User: The target is the SMI1-KNR4 cell-wall protein from Agreia pratensis.

Target sequence: MTYSDLAALLRGLPDAEFGSGASEDDISQAEGLIGPLVGEYRSFLEEFGWANIRHLEIFGLGDGTTTANDLVKTTLFERSYGRIPHLVPVENIGTGDLCCVRQVPGTLYDSPVILSPLDSGEADYIEDREGFAHWLIERVKNII

Starting minibinder: MIIQFDERSLRKFLKIAREDPALARELLEMIRERVERYERVGRPVTYLLVEVGGNIYRVFILQ

In silico complex, binder last:
Amino acid sequence: MTYSDLAALLRGLPDAEFGSGASEDDISQAEGLIGPLVGEYRSFLEEFGWANIRHLEIFGLGDGTTTANDLVKTTLFERSYGRIPHLVPVENIGTGDLCCVRQVPGTLYDSPVILSPLDSGEADYIEDREGFAHWLIERVKNII
Amino acid sequence: MIIQFDERSLRKFLKIAREDPALARELLEMIRERVERYERVGRPVTYLLVEVGGNIYRVFILQ
Repeated sequence: MTYSDLAALLRGLPDAEFGSGASEDDISQAEGLIGPLVGEYRSFLEEFGWANIRHLEIFGLGDGTTTANDLVKTTLFERSYGRIPHLVPVENIGTGDLCCVRQVPGTLYDSPVILSPLDSGEADYIEDREGFAHWLIERVKNII
Repeated sequence: MIIQFDERSLRKFLKIAREDPALARELLEMIRERVERYERVGRPVTYLLVEVGGNIYRVFILQ
């Protein structure tokens, strides 16, 4: 599945809430604070900013973030506890486990979605091998 | 429901409970409202980050 498939799905949802998209300056400012934002998640930030789809809350940037779905604040706060030093969280699933993507643009294809458990005794693991777009499409299909 | 702050957050909460009780009440109400939102959709929630007055609180929810 591609980012275009994700974008089409999201725009067709009747009750979803989105931001207005993050400008290049918004993203550049965020990158200065938390490191590189790349791939399909960067495309999502540019087009949508953030998303609320029923209970599903996707971290993001731009006007309209009100509390815990602000990408920069959440990333810096979790890193202050020694978590996710090289990952960017895209969703908190309600347990403190974080779905994340990598920041390193070292390949021709997107990062897998990685789950980082709250429990420091558990290792990070691959939640979705295909990436952010496939992961989010599957999450949305499971709740509509 | 039992609200449990981590050590850093507890220290901040106790300070504002003494110095700004209205802000402490606002924090507890925001936590309650977030938990009720998850309960309405049948999602368990055991961990929250909540921001009030420029501070972020790390909160565990116990049944």

All structures and binding effects here come from computation, not measurement. What happens with glutamate in place of the binder's Arg11?

Expert: Computed binding goes up, and this candidate becomes the template for further replacements. Neither residue at this first-helix position keeps a steady hold on the target. Elsewhere, binder Arg43 loses a hydrogen bond to target His55, and binder Glu51 stops packing against target Lys73, so the contacts leave the gain unexplained.

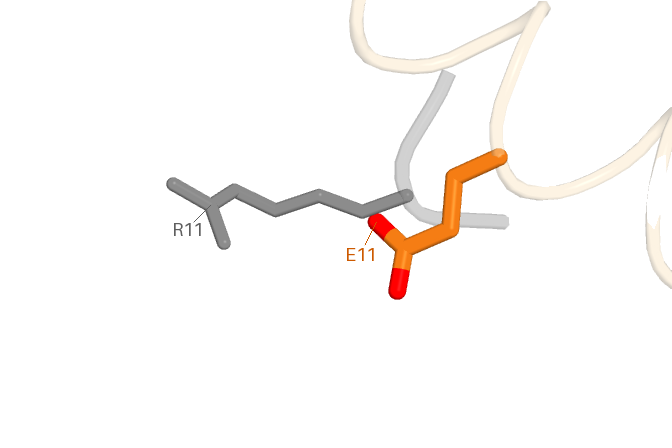
Glutamate (orange) in place of Arg11 (gray), with target residues, otherwise blue, too distant to draw. These views use one predicted model apiece and draw its polar contacts as dashes; the text follows the consensus of the predictions, so the two can differ.

User: And valine in place of Ile31?

Expert: Computed binding is essentially unchanged, so the template keeps isoleucine. Neither side chain makes lasting contact with the target from this spot in the second helix.

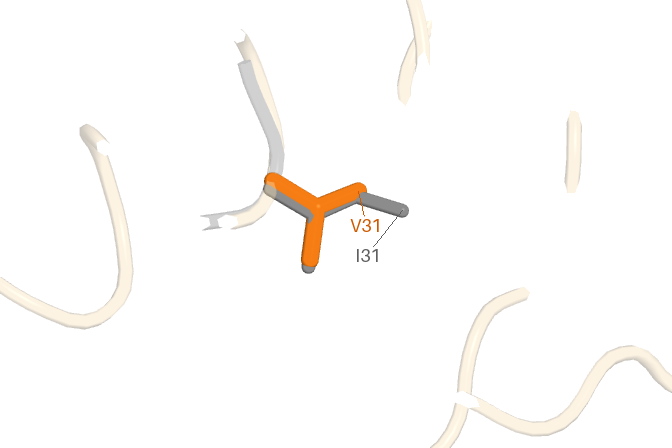
Valine in place of Ile31, with no target residue nearby.

User: What about tryptophan in place of Tyr47?

Expert: That is predicted to destabilize the complex. The tyrosine, on the second strand, hydrogen-bonds to target Glu78 and rests against target Thr95, Gly96 and Leu118, while its backbone bonds to target Asn92 and Gly94. The candidate cannot be placed reliably, perhaps because the larger ring crowds this site.

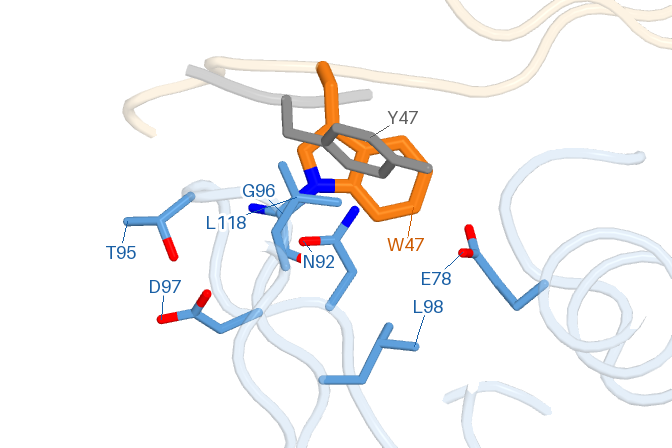
Tryptophan in place of Tyr47, near target Glu78, Asn92, Thr95, Gly96 and Leu118.

User: How does isoleucine in place of Tyr38 fare?

Expert: Computed binding goes down sharply. The tyrosine reaches from the second helix to target His55 and Gly94, and without it the binder's position is uncertain. A shorter, branched side chain probably cannot cover the same surface.

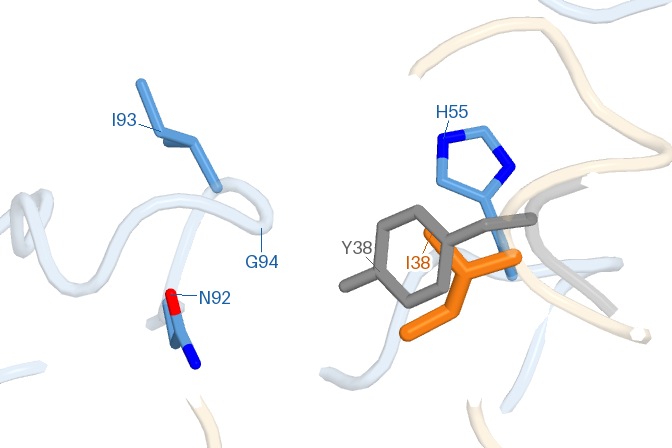
Isoleucine in place of Tyr38, overlaid on the template's pose beside target His55 and Gly94.

User: What does glutamate in place of Leu49 do?

Expert: It is predicted to destabilize the complex severely. The second-strand leucine lies against target Phe77, whereas glutamate yields no trustworthy arrangement. Burying a charge beside that ring, near target Glu78, is likely to be costly.

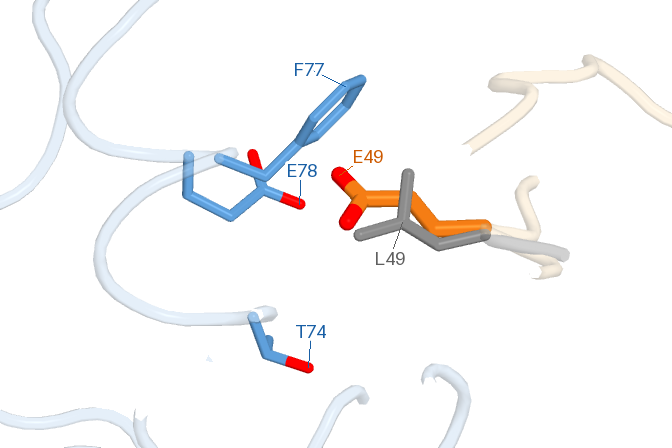
Glutamate in place of Leu49, overlaid on the template's pose near target Thr74, Phe77 and Glu78.

User: And methionine in place of Ile56?

Expert: Computed binding goes up, making this the template. Both residues meet target Thr67 and Phe77 from the third strand, but the surroundings change. Binder Leu49 and Glu51 gain packing against target Thr74 and Lys73, respectively, and binder Arg58 gains a salt bridge to target Glu78. Flexible methionine may let its neighbors settle closer.

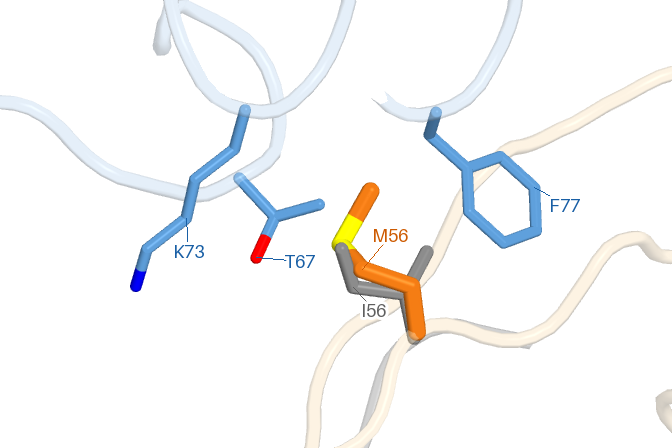
Methionine in place of Ile56, beside target Thr67, Lys73 and Phe77.

User: What about valine in place of that Met56?

Expert: Computed binding goes down steeply, so methionine stays. It reaches target Thr67 and Phe77, while the valine candidate has no dependable placement. Valine branches near the backbone like isoleucine but is shorter, which suggests that reach matters here.

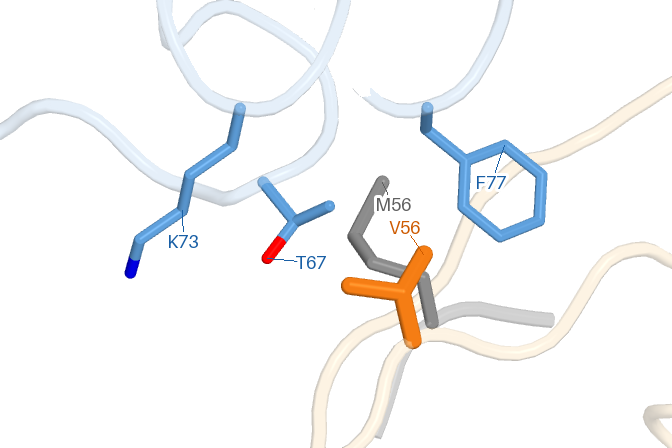
Valine in place of Met56, beside target Thr67, Lys73 and Phe77.

User: What comes of tyrosine in place of Val50?

Expert: The prediction is a strongly destabilized complex. This second-strand valine only grazes target Thr67, so its contacts explain little. The candidate's pose is unresolved, though a bulky ring might disturb the strand or the binder's fold.

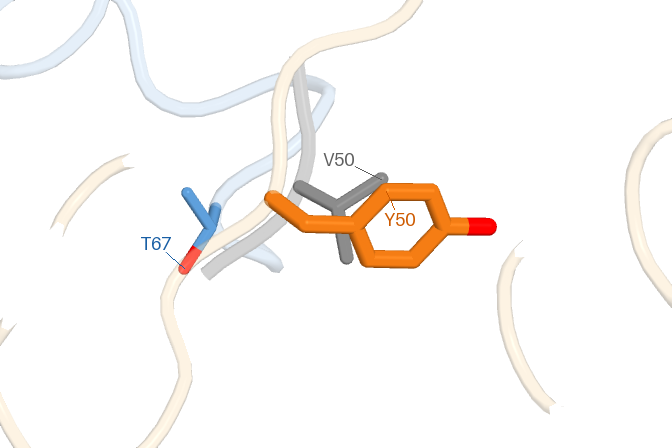
Tyrosine in place of Val50, near target Thr67.

User: And lysine in place of Glu51?

Expert: Computed binding goes far down. The second-strand glutamate forms a salt bridge with target Lys73 and meets target Thr67 through packing and a backbone hydrogen bond. Lysine leaves the docking uncertain, plausibly because attraction turns into repulsion.

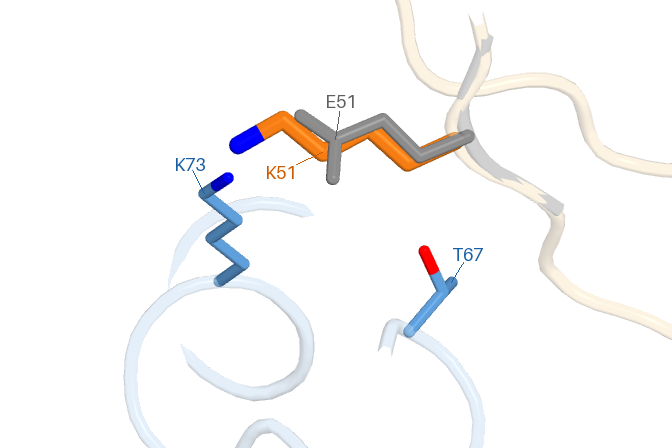
Lysine in place of Glu51, overlaid on the template's pose beside target Thr67 and Lys73.

User: How about lysine in place of Tyr47?

Expert: This is predicted to destabilize the complex greatly, and no reliable pose emerges. A flexible, charged chain seems a poor substitute for the ring lying against target Thr95, Gly96 and Leu118.

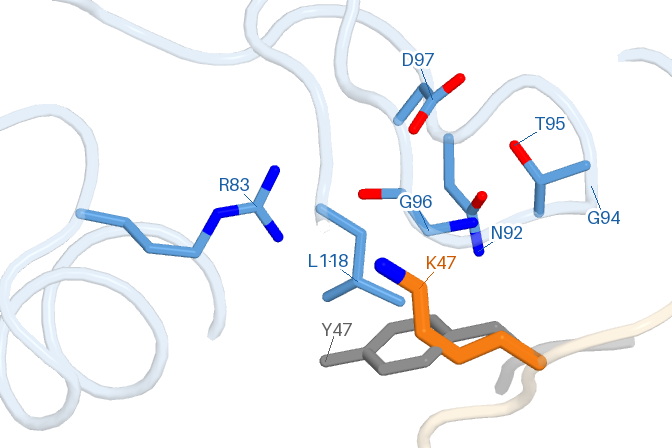
Lysine in place of Tyr47, overlaid on the template's pose near target Arg83, Thr95, Gly96 and Leu118.

User: What happens with lysine in place of Arg58?

Expert: Computed binding goes down a long way. Lysine still touches target Phe77 and Tyr81 from the third strand, but lacks arginine's salt bridge to target Glu78. Binder Tyr47 also loses its backbone bond to target Asn92, and binder Leu49 its contact with target Thr74. These losses apparently outweigh relief from the like charge of target Arg83.

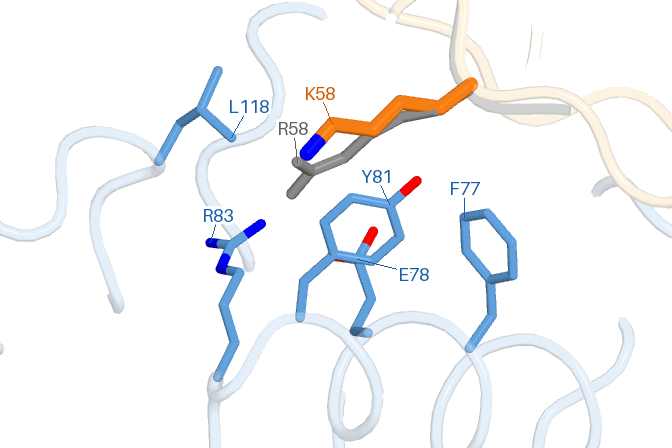
Lysine in place of Arg58, among target Phe77, Glu78, Tyr81 and Arg83.

User: And glutamate in place of Arg43?

Expert: The replacement is predicted to stabilize the complex and joins the template. Either loop residue leans on target His55, but arginine also sits close to target Arg139. Removing that repulsion is the likely benefit, since no new salt bridge appears.

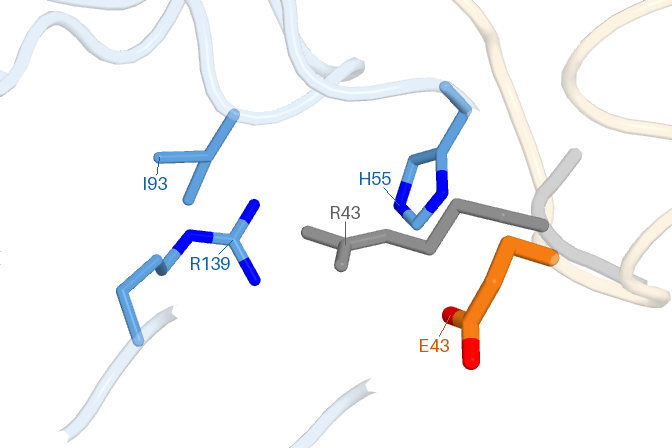
Glutamate in place of Arg43, near target His55, Ile93 and Arg139.

User: What does tryptophan in place of Phe60 do?

Expert: Computed binding goes down, so phenylalanine stays. Both rings meet target Leu118 from the third strand, and binder Arg37 even gains contact with target His55. The contacts do not account for the decline.

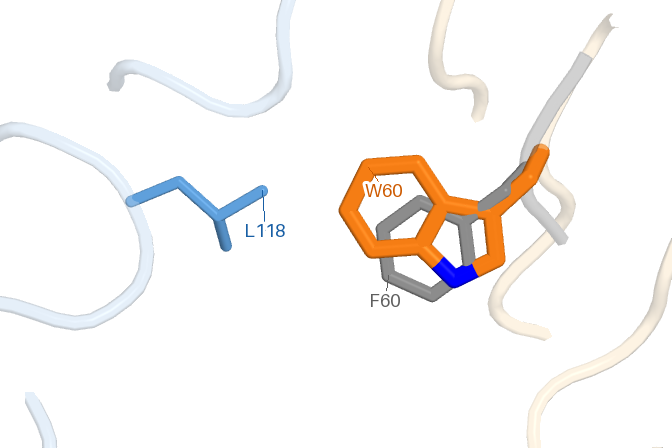
Tryptophan in place of Phe60, beside target Leu118.

User: How does phenylalanine in place of Tyr47 fare?

Expert: Computed binding goes up, and the template takes it on. The hydrogen bond to target Glu78 disappears with the hydroxyl, but the ring packing and backbone bonds persist, suggesting that they matter more.

Elsewhere, binder Leu49 gains a backbone bond to target Asn69, and binder Met56 reaches target Thr74. Binder Arg37 trades contacts with target Asn52 and Arg54 for one with His55, while binder Arg34 leaves target Ala68. This resettling may also contribute.

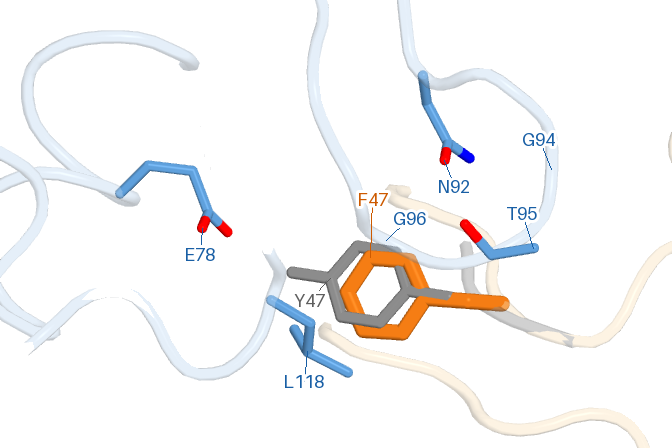
Phenylalanine in place of Tyr47, near target Glu78, Asn92, Gly94, Thr95, Gly96 and Leu118.

User: What about alanine in place of Val41?

Expert: Computed binding holds about level, and valine stays. From the second helix, valine touches target Arg54 and His55. Alanine keeps only the latter contact, so the former seems to add little.

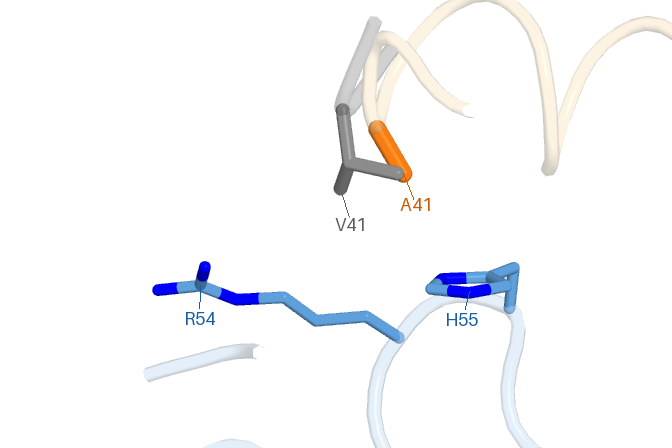
Alanine in place of Val41, beside target Arg54 and His55.

User: And proline in place of Leu49?

Expert: Proline is predicted to destabilize the complex drastically. Leucine nestles against target Phe77 and Glu78 and bonds through its backbone to target Asn69, whereas this candidate has no clear placement. Proline lacks a backbone NH and fits strands poorly, so it probably disrupts both kinds of contact.

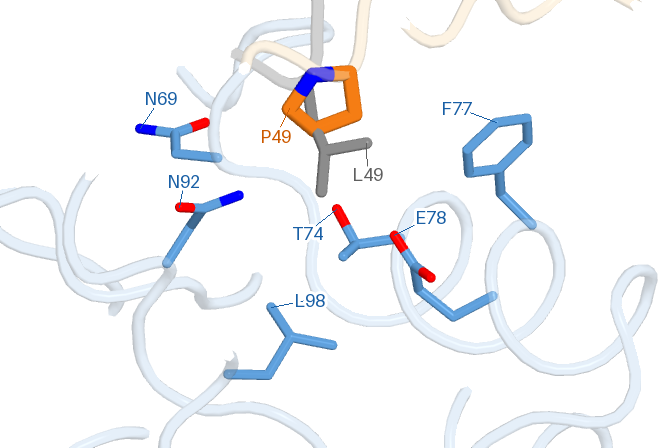
Proline in place of Leu49, near target Asn69, Thr74, Phe77 and Glu78.

User: Which design comes out best overall?

Expert: The template carrying Glu11, Glu43, Phe47 and Met56 does. Its computed binding is far above that of the start, and its interface is predicted with confidence.

Final sequence: MIIQFDERSLEKFLKIAREDPALARELLEMIRERVERYERVGEPVTFLLVEVGGNMYRVFILQ

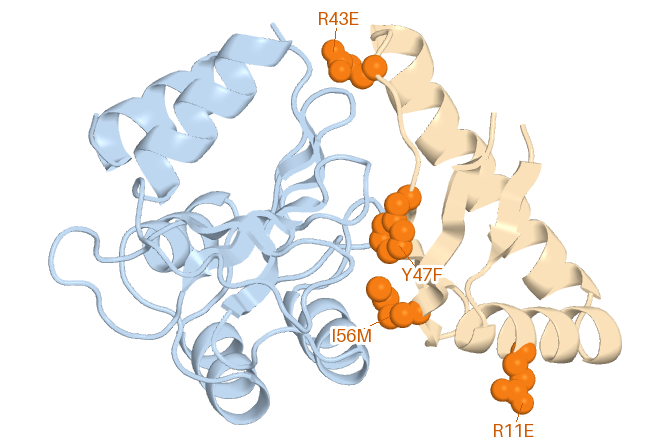
The final complex, with the target pale blue, the binder pale orange and the replaced side chains as orange spheres.

User: What does this target want from a binder?

Expert: The predictions favor a hydrophobic face on the binder's second and third strands. Phenylalanine at 47 covers target Thr95, Gly96 and Leu118, with another at 60 also meeting Leu118. Leucine at 49 and a long, flexible methionine at 56 lie against target Phe77. Backbone hydrogen bonds from binder positions 46, 47 and 49 tie this region to target Gly94, Asn92 and Asn69.

Around that face, they favor tyrosine at 38 against target His55 and Gly94, along with well-matched charges: glutamate at 51 for target Lys73, arginine at 58 for target Glu78, and glutamate over arginine at 43 near target Arg139. Glutamate at 11 is also preferred, for unclear reasons.

They disfavor lysine at binder positions 47, 51 and 58, tryptophan at 47 and 60, tyrosine at 50, glutamate or proline at 49, and shorter, branched side chains at 38 and 56.